The target is an acyl-CoA thioesterase, a type of enzyme that hydrolyzes acyl-CoA into a free acid and coenzyme A. Its binding site combines a β-strand, the loop that follows it and a neighboring loop and helix.

Target sequence: MTAEAPTAPALSHGRLVPVTVHFDDLDALGLLHNARYPVMVERAWTELWAGHGVRFEGDWEAAGDACNAVRELTIGYEAPVTRPGAYAVHLWLDRLGTTGLTYGFRFCSADGATTYARGTRVLVRLDARTLRPAPWSEAFRTAGRALLRPAD

The starting design was a 76-residue minibinder: MIRRERLPLSDGSYFELELDLFTGEVMLYFNNFQPGVTVRIRNIFDEDDPRVKVTVKYKDKDGKEEEEEVEIPLNQ

A model of the two together, with the target as the first chain:
């Protein structure tokens, strides 16, 4: 029997980004606090794009594609996280526009089999000087196309 | 300045958020885990009246889907 074939290599789209839930992330009831889910998702997203050279290093004018703002967060809570340990965030793009994007996320078990929360974030790329919407770079768009979820 | 808003739900739980009026950041909190709760937080980038819209979808005690919504102006 081979149990590994339908797990991480079987993702139809996107990437799994490993994350860790620490004992002190759990609240007094032994549950991962609801506010931690969006933070951990954002950190996973940031880690994924740091691998593509997109990072904020303290200078907004040099931030490039890392200069963006959250227009919308949608998160649905499906099952509680009750143990510390290894988990993952499954990330993909639902839409990649000129100055905006929508990414989907699924906070899940390390192997992706169990979903704890899921949702979307809408980002708007900003010009660091004017704070008005600005286009994503072509390098960003090229990397992003690889993360687009196929149409149903 | 940190502004805290609370949206009570029909089952006695609540949804709470913290809004940093200086930076415009929104932090999401609520104290009860409830499977099936969906929260949407949308920043409305209006030059004259920037706001944050928060929508919570949940099921009431009878299993019926309910929706509560609040808009929070950032110019205060």
């Amino acid at each position: 029997m081979t149990a590994e074939a339908p797990t991480a290599p079987a993702l139809s789209h996107g990437r799994l980004v490993p994350v860790t839930v620490h004992f002190d992330d759990l609240d007094a009831l032994g549950l991962l606090h609801n506010a931690r889910y969006p933070v951990m998702v954002e950190r996973a997203w940031t880690e994924l794009w740091a691998g593509h050279g997109v990072r904020f290093e303290g200078d907004w004018e040099a931030a490039g594609d890392a200069c963006n703002a959250v227009r919308e967060l949608t998160i649905g809570y499906e099952a509680p996280v009750t143990r510390p340990g290894a988990y993952a965030v499954h990330l993909w793009l639902d839409r990649l526009g000129t100055t905006g994007l929508t990414y989907g996320f699924r906070f899940c078990s390390a192997d992706g089999a169990t979903t704890y929360a899921r949702g979307t974030r809408v980002l708007v790329r900003l010009d660091a000087r004017t704070l008005r919407p600005a286009p994503w770079s072509e390098a960003f768009r090229t990397a992003g196309r690889a993360l687009l979820r196929p149409a149903d | 300045m940190i502004r805290r808003e609370r949206l009570p739900l029909s089952d006695g739980s609540y949804f709470e958020l913290e809004l940093d009026l200086f930076t415009g950041e929104v932090m999401l909190y609520f104290n009860n885990f409830q499977p099936g709760v969906t929260v949407r937080i949308r920043n409305i980038f209006d030059e004259d009246d920037p706001r944050v819209k928060v929508t919570v979808k949940y099921k009431d005690k009878d299993g019926k889907e309910e929706e509560e919504e609040v808009e929070i102006p950032l110019n205060q």

Binder residues 36–43 formed a strand paired with target residues 71–77, while binder residues 27–33 lay near target His33, Asn34 and Ala35. Every substitution below was made in the binder and compared with the parent, the best design up to that point. All structures and effects were computed, with predicted complexes judged at the interface, and none was measured.

## Design 1

Leu28→Val/Phe30→Met/Val39→Ile was predicted to bind more tightly and became the parent. Val28 and Met30 each gained a backbone hydrogen bond to target Asn34, and Met30 kept phenylalanine's contacts with target Asn34 and Tyr77. Ile39, one carbon larger than valine, reached Tyr77 while remaining paired with target Ile75. This design alone could not apportion the credit.

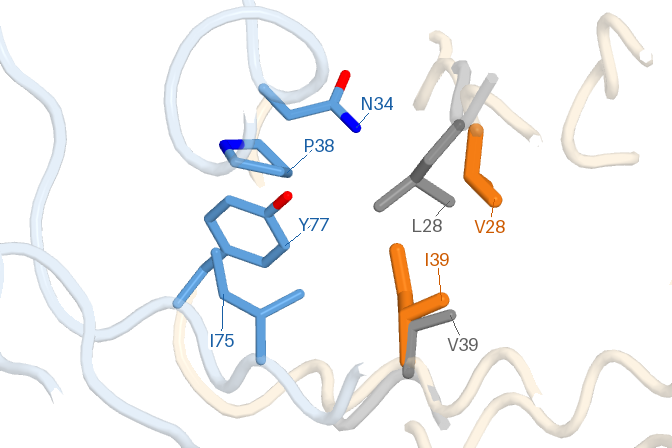
Val39→Ile and Leu28→Val near target Asn34, Pro38, Ile75 and Tyr77, with old side chains gray, new ones orange and target residues blue. In every panel, a dashed line is a polar contact in that particular model; only those that persist from model to model count as bonds in the text.

## Design 2

Phe45→Arg left predicted affinity about the same, and the parent stayed. Both loop side chains rested against target Arg71. Arginine brought a like charge close to it, apparently at little net cost.

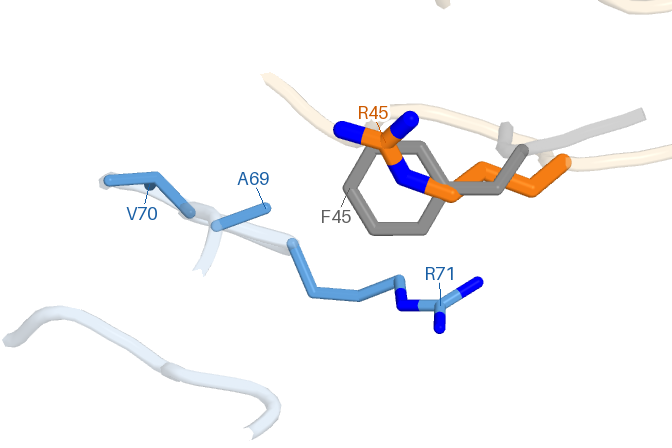
Phe45→Arg beside target Ala69, Val70 and Arg71.

## Design 3

Pro35→Val was computed to be favorable and was carried forward. Proline had only grazed target Tyr77 and Glu78, whereas valine packed against Glu78. Nearby, binder Phe33 gained contacts with target Leu31, Asn34 and Tyr37. Removing proline's backbone constraint may have let the loop settle more closely.

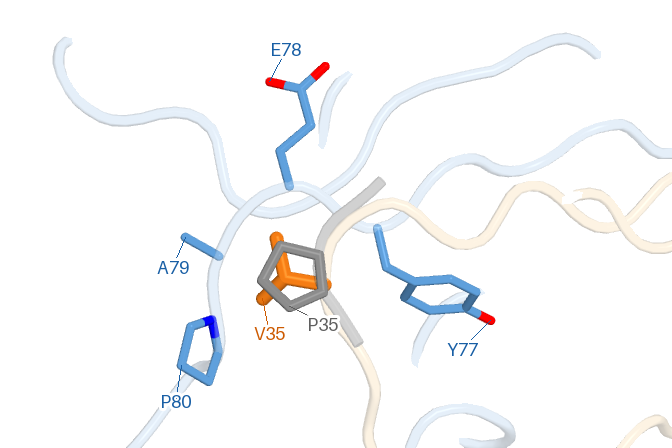
Pro35→Val beside target Tyr77, Glu78, Ala79 and Pro80.

## Design 4

With Met27→Ile/Asn43→Glu, predicted affinity fell. Branched Ile27 scarcely reached target Ala35, where methionine had packed. Glu43 kept the strand pairing with target Arg71 but lost asparagine's packing there and its hydrogen bond to the target Val70 backbone. Despite opposite charges, Glu43 and Arg71 formed no salt bridge.

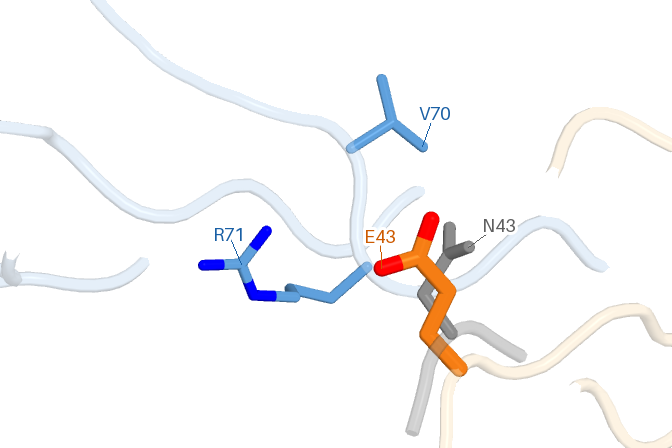
Asn43→Glu beside target Val70 and Arg71.

## Design 5

Val37→Ala made little difference to predicted affinity and was not kept. This strand position bonded to target Tyr77 through its backbone, which alanine did equally well. Binder Thr38 and Arg40 lost packing on target Gly76 and Glu72, respectively, without evident penalty.

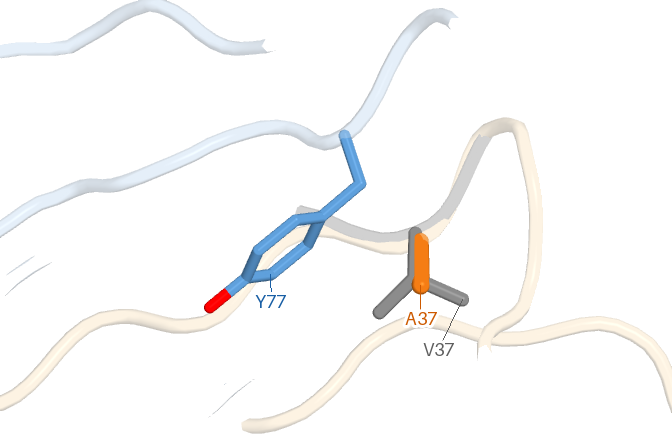
Val37→Ala beside target Tyr77.

## Design 6

Asn32→Tyr/Val37→Phe was predicted to bind far more weakly. Tyr32 gave up asparagine's faint contact with target Leu29. Phe37 added packing on target Tyr77, but binder Met30 lost its hold on both Tyr77 and target Asn34. The new ring may have crowded methionine out, although Tyr32 could also have disturbed the loop.

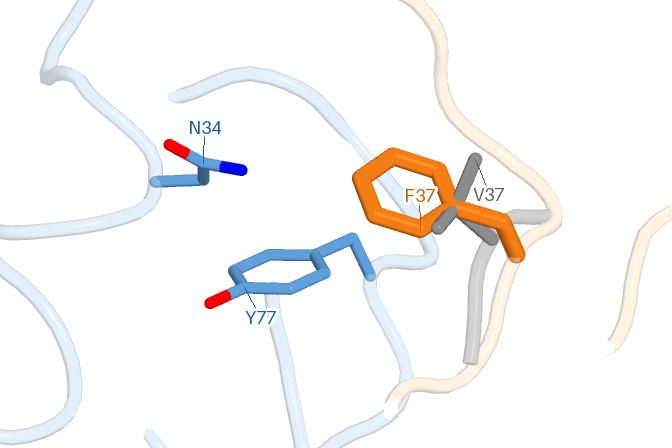
Val37→Phe near target Asn34 and Tyr77.

## Design 7

Predicted affinity was lower for Asn32→Arg/Ile39→Thr/Asn43→His. Arg32 found no lasting partner, and the smaller, polar Thr39 no longer packed on target Tyr77. His43 stayed against target Arg71 but lacked the hydrogen bond to target Val70. The strand pairing survived, which suggested that the cost lay with the side chains.

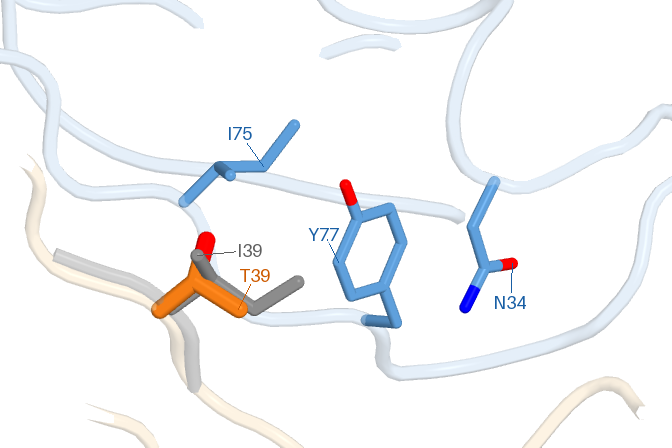
Ile39→Thr near target Asn34, Ile75 and Tyr77.

## Design 8

Val28→Asn/Tyr29→Leu was computed to be strongly unfavorable. Asn28 lost the backbone hydrogen bond to target Asn34, and Leu29 kept target Ala35 but lost tyrosine's contact with target His33. Binder Met30 and Phe33 also shed contacts. Asparagine favors strands less than valine does, so this whole segment may have shifted.

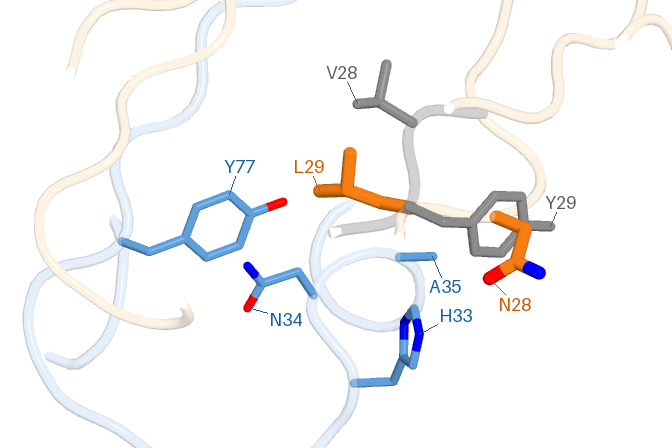
Tyr29→Leu and Val28→Asn near target His33, Asn34, Ala35 and Tyr77.

## Design 9

Predicted affinity dropped sharply with Met27→Glu/Val37→Ala/Ile39→Val. Charged Glu27 left the small, nonpolar target Ala35, Val39 fell short of target Tyr77, and binder Val35 came away from target Glu78. Since Ala37 alone had been tolerated, the lost packing at 27 and 39 was the likelier cause.

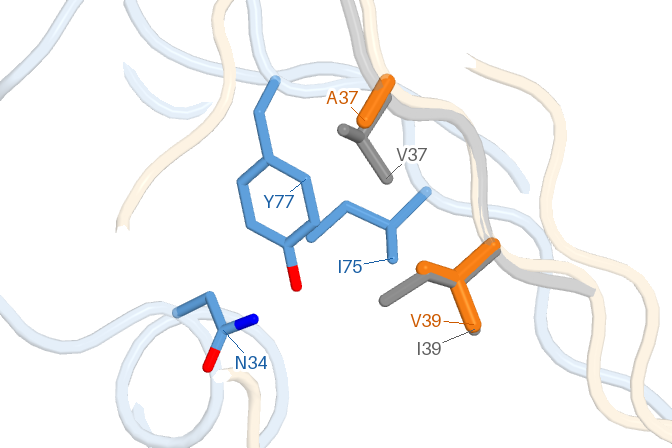
Ile39→Val and Val37→Ala near target Asn34, Ile75 and Tyr77.

## Design 10

Asn43→Trp/Phe45→Arg was predicted to stabilize the complex and became the new parent. Tryptophan's broad ring covered target Val70, Arg71, Glu72 and Leu73, where asparagine had packed only on Arg71. Asparagine's hydrogen bond to the Val70 backbone disappeared, but Arg45 now supplied one instead of lying on Arg71. Arg45 had not made that bond in design 2, so the substitutions may have cooperated.

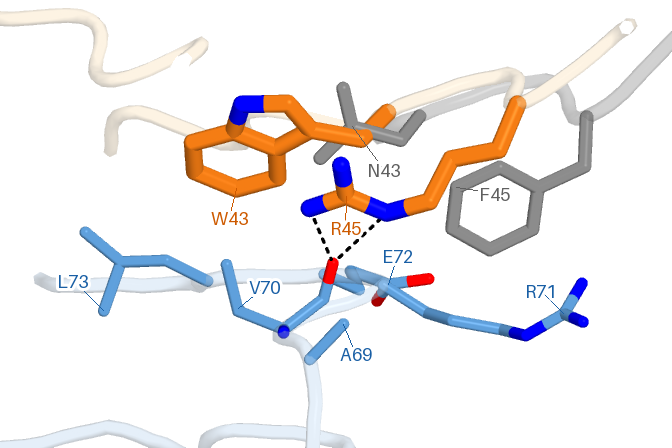
Asn43→Trp and Phe45→Arg along target Ala69, Val70, Arg71, Glu72 and Leu73.

## Design 11

For Gln34→Leu/Ile72→Val, predicted affinity was lower. Binder residue 34 only brushed target Tyr77 in either form, and binder residue 72, on another strand, had no steady contact with the target. The contacts did not explain this result.

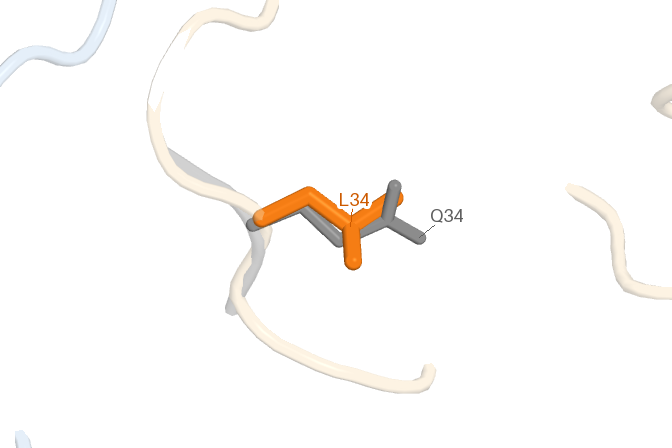
Gln34→Leu, with no target residue close enough to be drawn.

## Design 12

Phe33→Met/Ile39→Gly/Arg40→Leu was predicted to destabilize the complex severely, and the binder could not be placed with confidence. In the parent, Phe33 had touched target Asn34, Tyr37, Tyr77, Ala79 and Pro80, and Ile39 had packed on Tyr77. Arg40 had formed a salt bridge with target Glu72 and a hydrogen bond with target Thr74, neither possible for leucine's side chain. Glycine may also have loosened the strand.

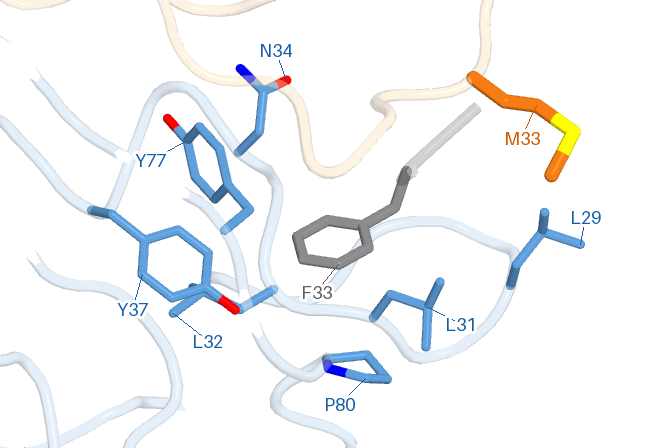
Phe33→Met, laid onto the parent's pose, near target Leu29, Leu31, Leu32, Asn34, Tyr37, Tyr77 and Pro80.

## Design 13

Val35→Glu/Ile41→Met was predicted to bind much more weakly. Met41 preserved the backbone pairing with target Leu73. Glu35 still touched target Glu78, but binder Phe33 lost target Asn34 and Tyr37. Placing one acid beside another may have displaced the loop, though a cost from Met41 could not be excluded.

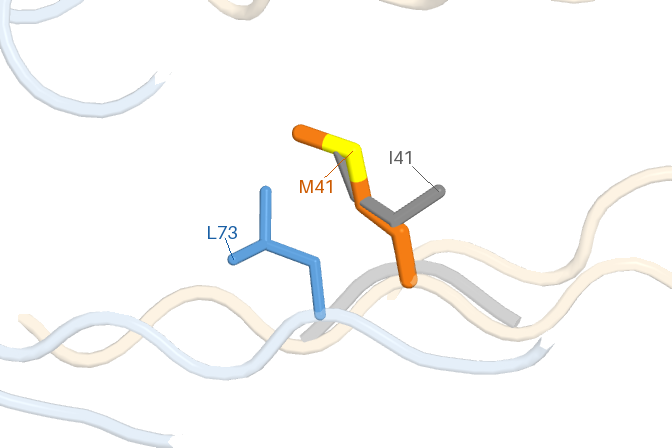
Ile41→Met beside target Leu73.

## Design 14

Predicted affinity was essentially unchanged by Trp43→His/Glu47→Pro, so the parent stood. The smaller histidine ring kept target Val70 and Arg71 while giving up target Glu72 and Leu73. Neither residue at 47 made steady contact. Tryptophan's full reach seemed dispensable in this combination.

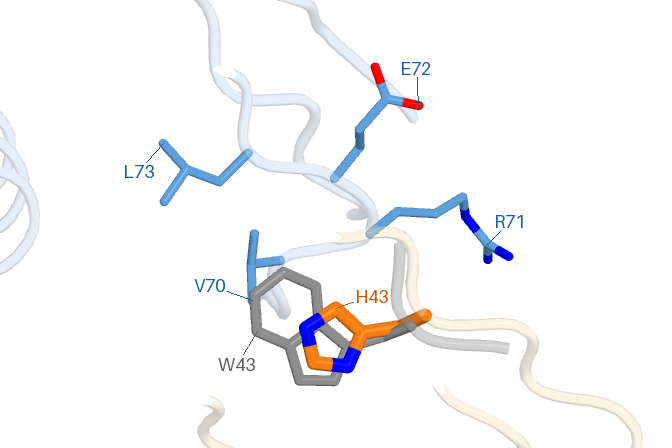
Trp43→His along target Val70, Arg71, Glu72 and Leu73.

## Design 15

Met27→Arg/Phe33→Gln was computed to be unfavorable. Arg27 still packed on target Ala35, but polar Gln33 kept none of phenylalanine's five partners, probably the main cost. Binder Arg40 also lost its hydrogen bond to target Thr74. New contacts from binder Gln34 to target Asn34 and binder Val35 to target Ala79 did not compensate.

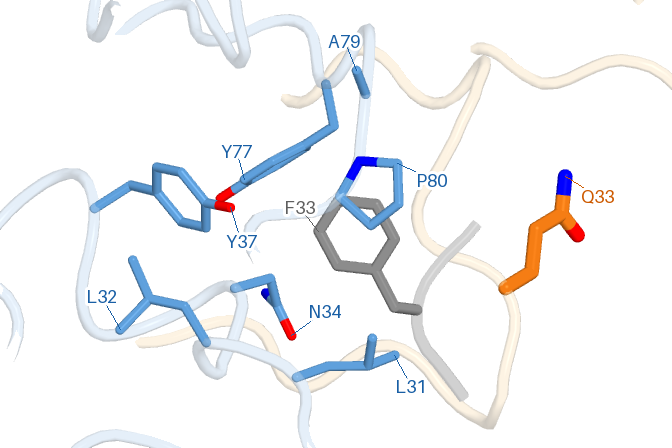
Phe33→Gln near target Leu31, Leu32, Asn34, Tyr37, Tyr77, Ala79 and Pro80.

## Design 16

Predicted affinity fell with Val37→Ala/Trp43→His/Ile72→Val. His43 packed only on target Arg71, and binder Arg40 lost its bond to target Thr74. Ala37 kept its backbone pairing, and Val72 stayed off the interface. Ala37 and His43 had each been tolerated in other designs, so small losses may have added up.

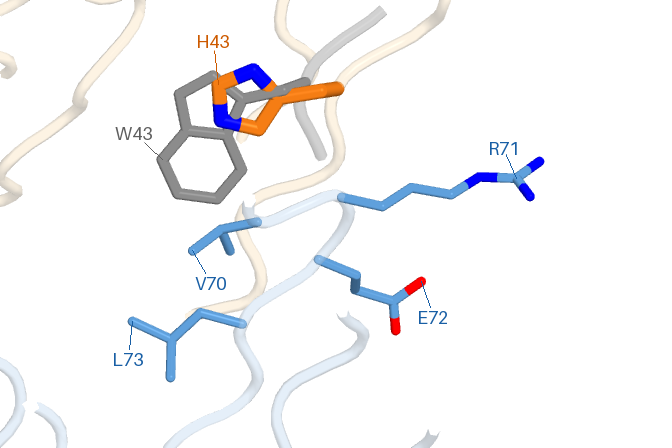
Trp43→His beside target Val70, Arg71, Glu72 and Leu73.

## Design 17

Val37→Ala/Trp43→His/Pro73→Ser was predicted to bind more weakly. Binder residue 73 had no steady target contact before or after. Again His43 packed only on target Arg71 and binder Arg40 let go of target Thr74, pointing to the two substitutions shared with design 16. A new salt bridge from binder Glu47 to target Arg132 did not make up the difference.

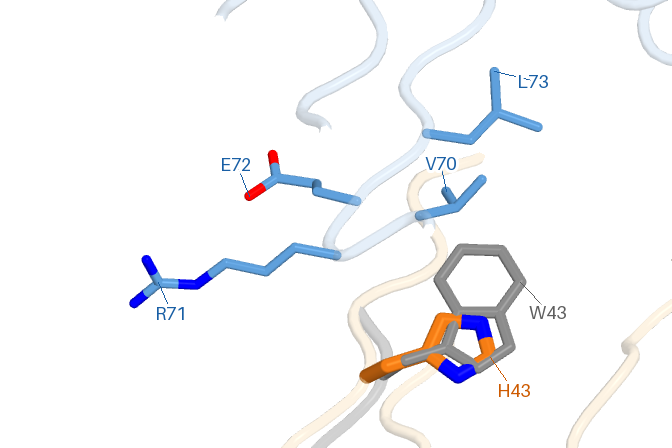
Trp43→His near target Val70, Arg71, Glu72 and Leu73.

## Design 18

Gln34→Asn/Val35→Asp was computed to be highly unfavorable. Asn34, like glutamine, only skimmed target Tyr77, while Asp35 put a negative charge against target Glu78. As in design 13, binder Phe33 lost target Asn34 and Tyr37, and binder Arg42 also left target Glu72. The repeat strengthened the inference that an acid at 35 unsettled the loop.

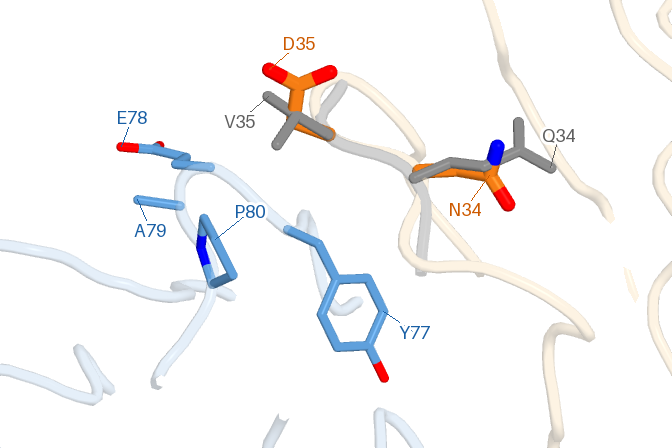
Val35→Asp and Gln34→Asn near target Tyr77, Glu78, Ala79 and Pro80.

## Design 19

Met30→Phe, a return to the starting residue, made predicted affinity fall steeply. Phenylalanine kept methionine's contacts with target Asn34 and Tyr77, but binder Phe33 lost target Tyr37, Tyr77 and Ala79. Flexible methionine probably left room for Phe33 that a second rigid ring did not.

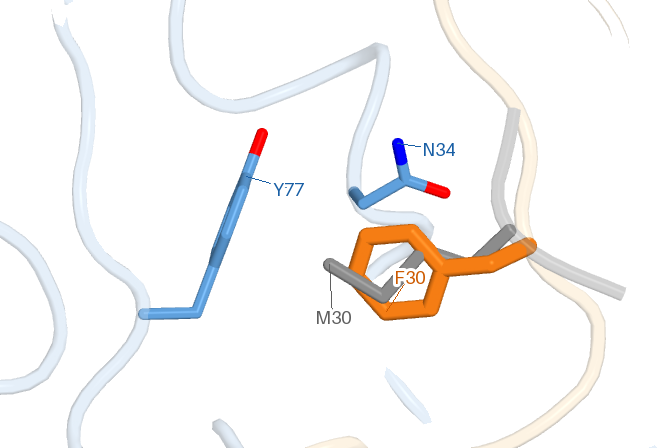
Met30→Phe beside target Asn34 and Tyr77.

## The final design

Design 10 was the best overall, carrying Leu28→Val/Phe30→Met/Pro35→Val/Val39→Ile/Asn43→Trp/Phe45→Arg. It was predicted to bind far more tightly than the starting design, with a confidently modelled interface.

Final sequence: MIRRERLPLSDGSYFELELDLFTGEVMVYMNNFQVGVTIRIRWIRDEDDPRVKVTVKYKDKDGKEEEEEVEIPLNQ

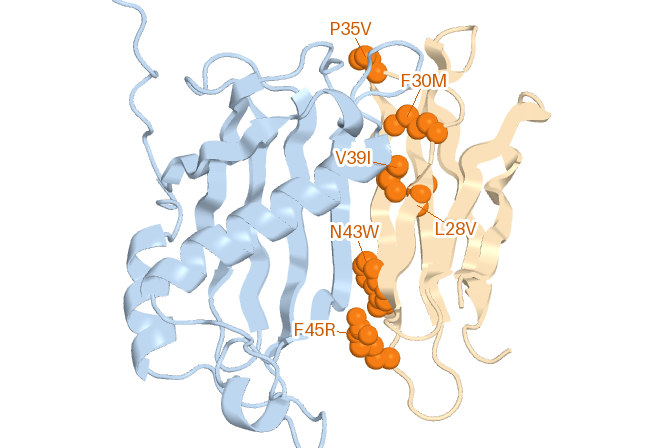
The final complex, with the target pale blue, the binder pale orange and side chains that differ from the start as orange spheres.

## What this target wants

The predictions favored a binder strand paired with target Arg71, Leu73, Ile75 and Tyr77, supported by nonpolar packing around Tyr77. That packing came from flexible Met30, aromatic Phe33 and branched Ile39, with valine or alanine sufficient at 37. Beside it, binder Met27, Val28 and Tyr29 held target residues 33–35, and uncharged Val35 suited target Glu78.

Further along, the favored designs had binder Arg40 bridging target Glu72 and Thr74, and a broad ring at 43, most reliably tryptophan, with Arg45 bonding to the target Val70 backbone.

The predictions argued most directly against phenylalanine at 30. Evidence from combined substitutions also disfavored acids at 27, 35 or 43, a bulky ring at 37, smaller residues at 39 and the loss of the ring at 33.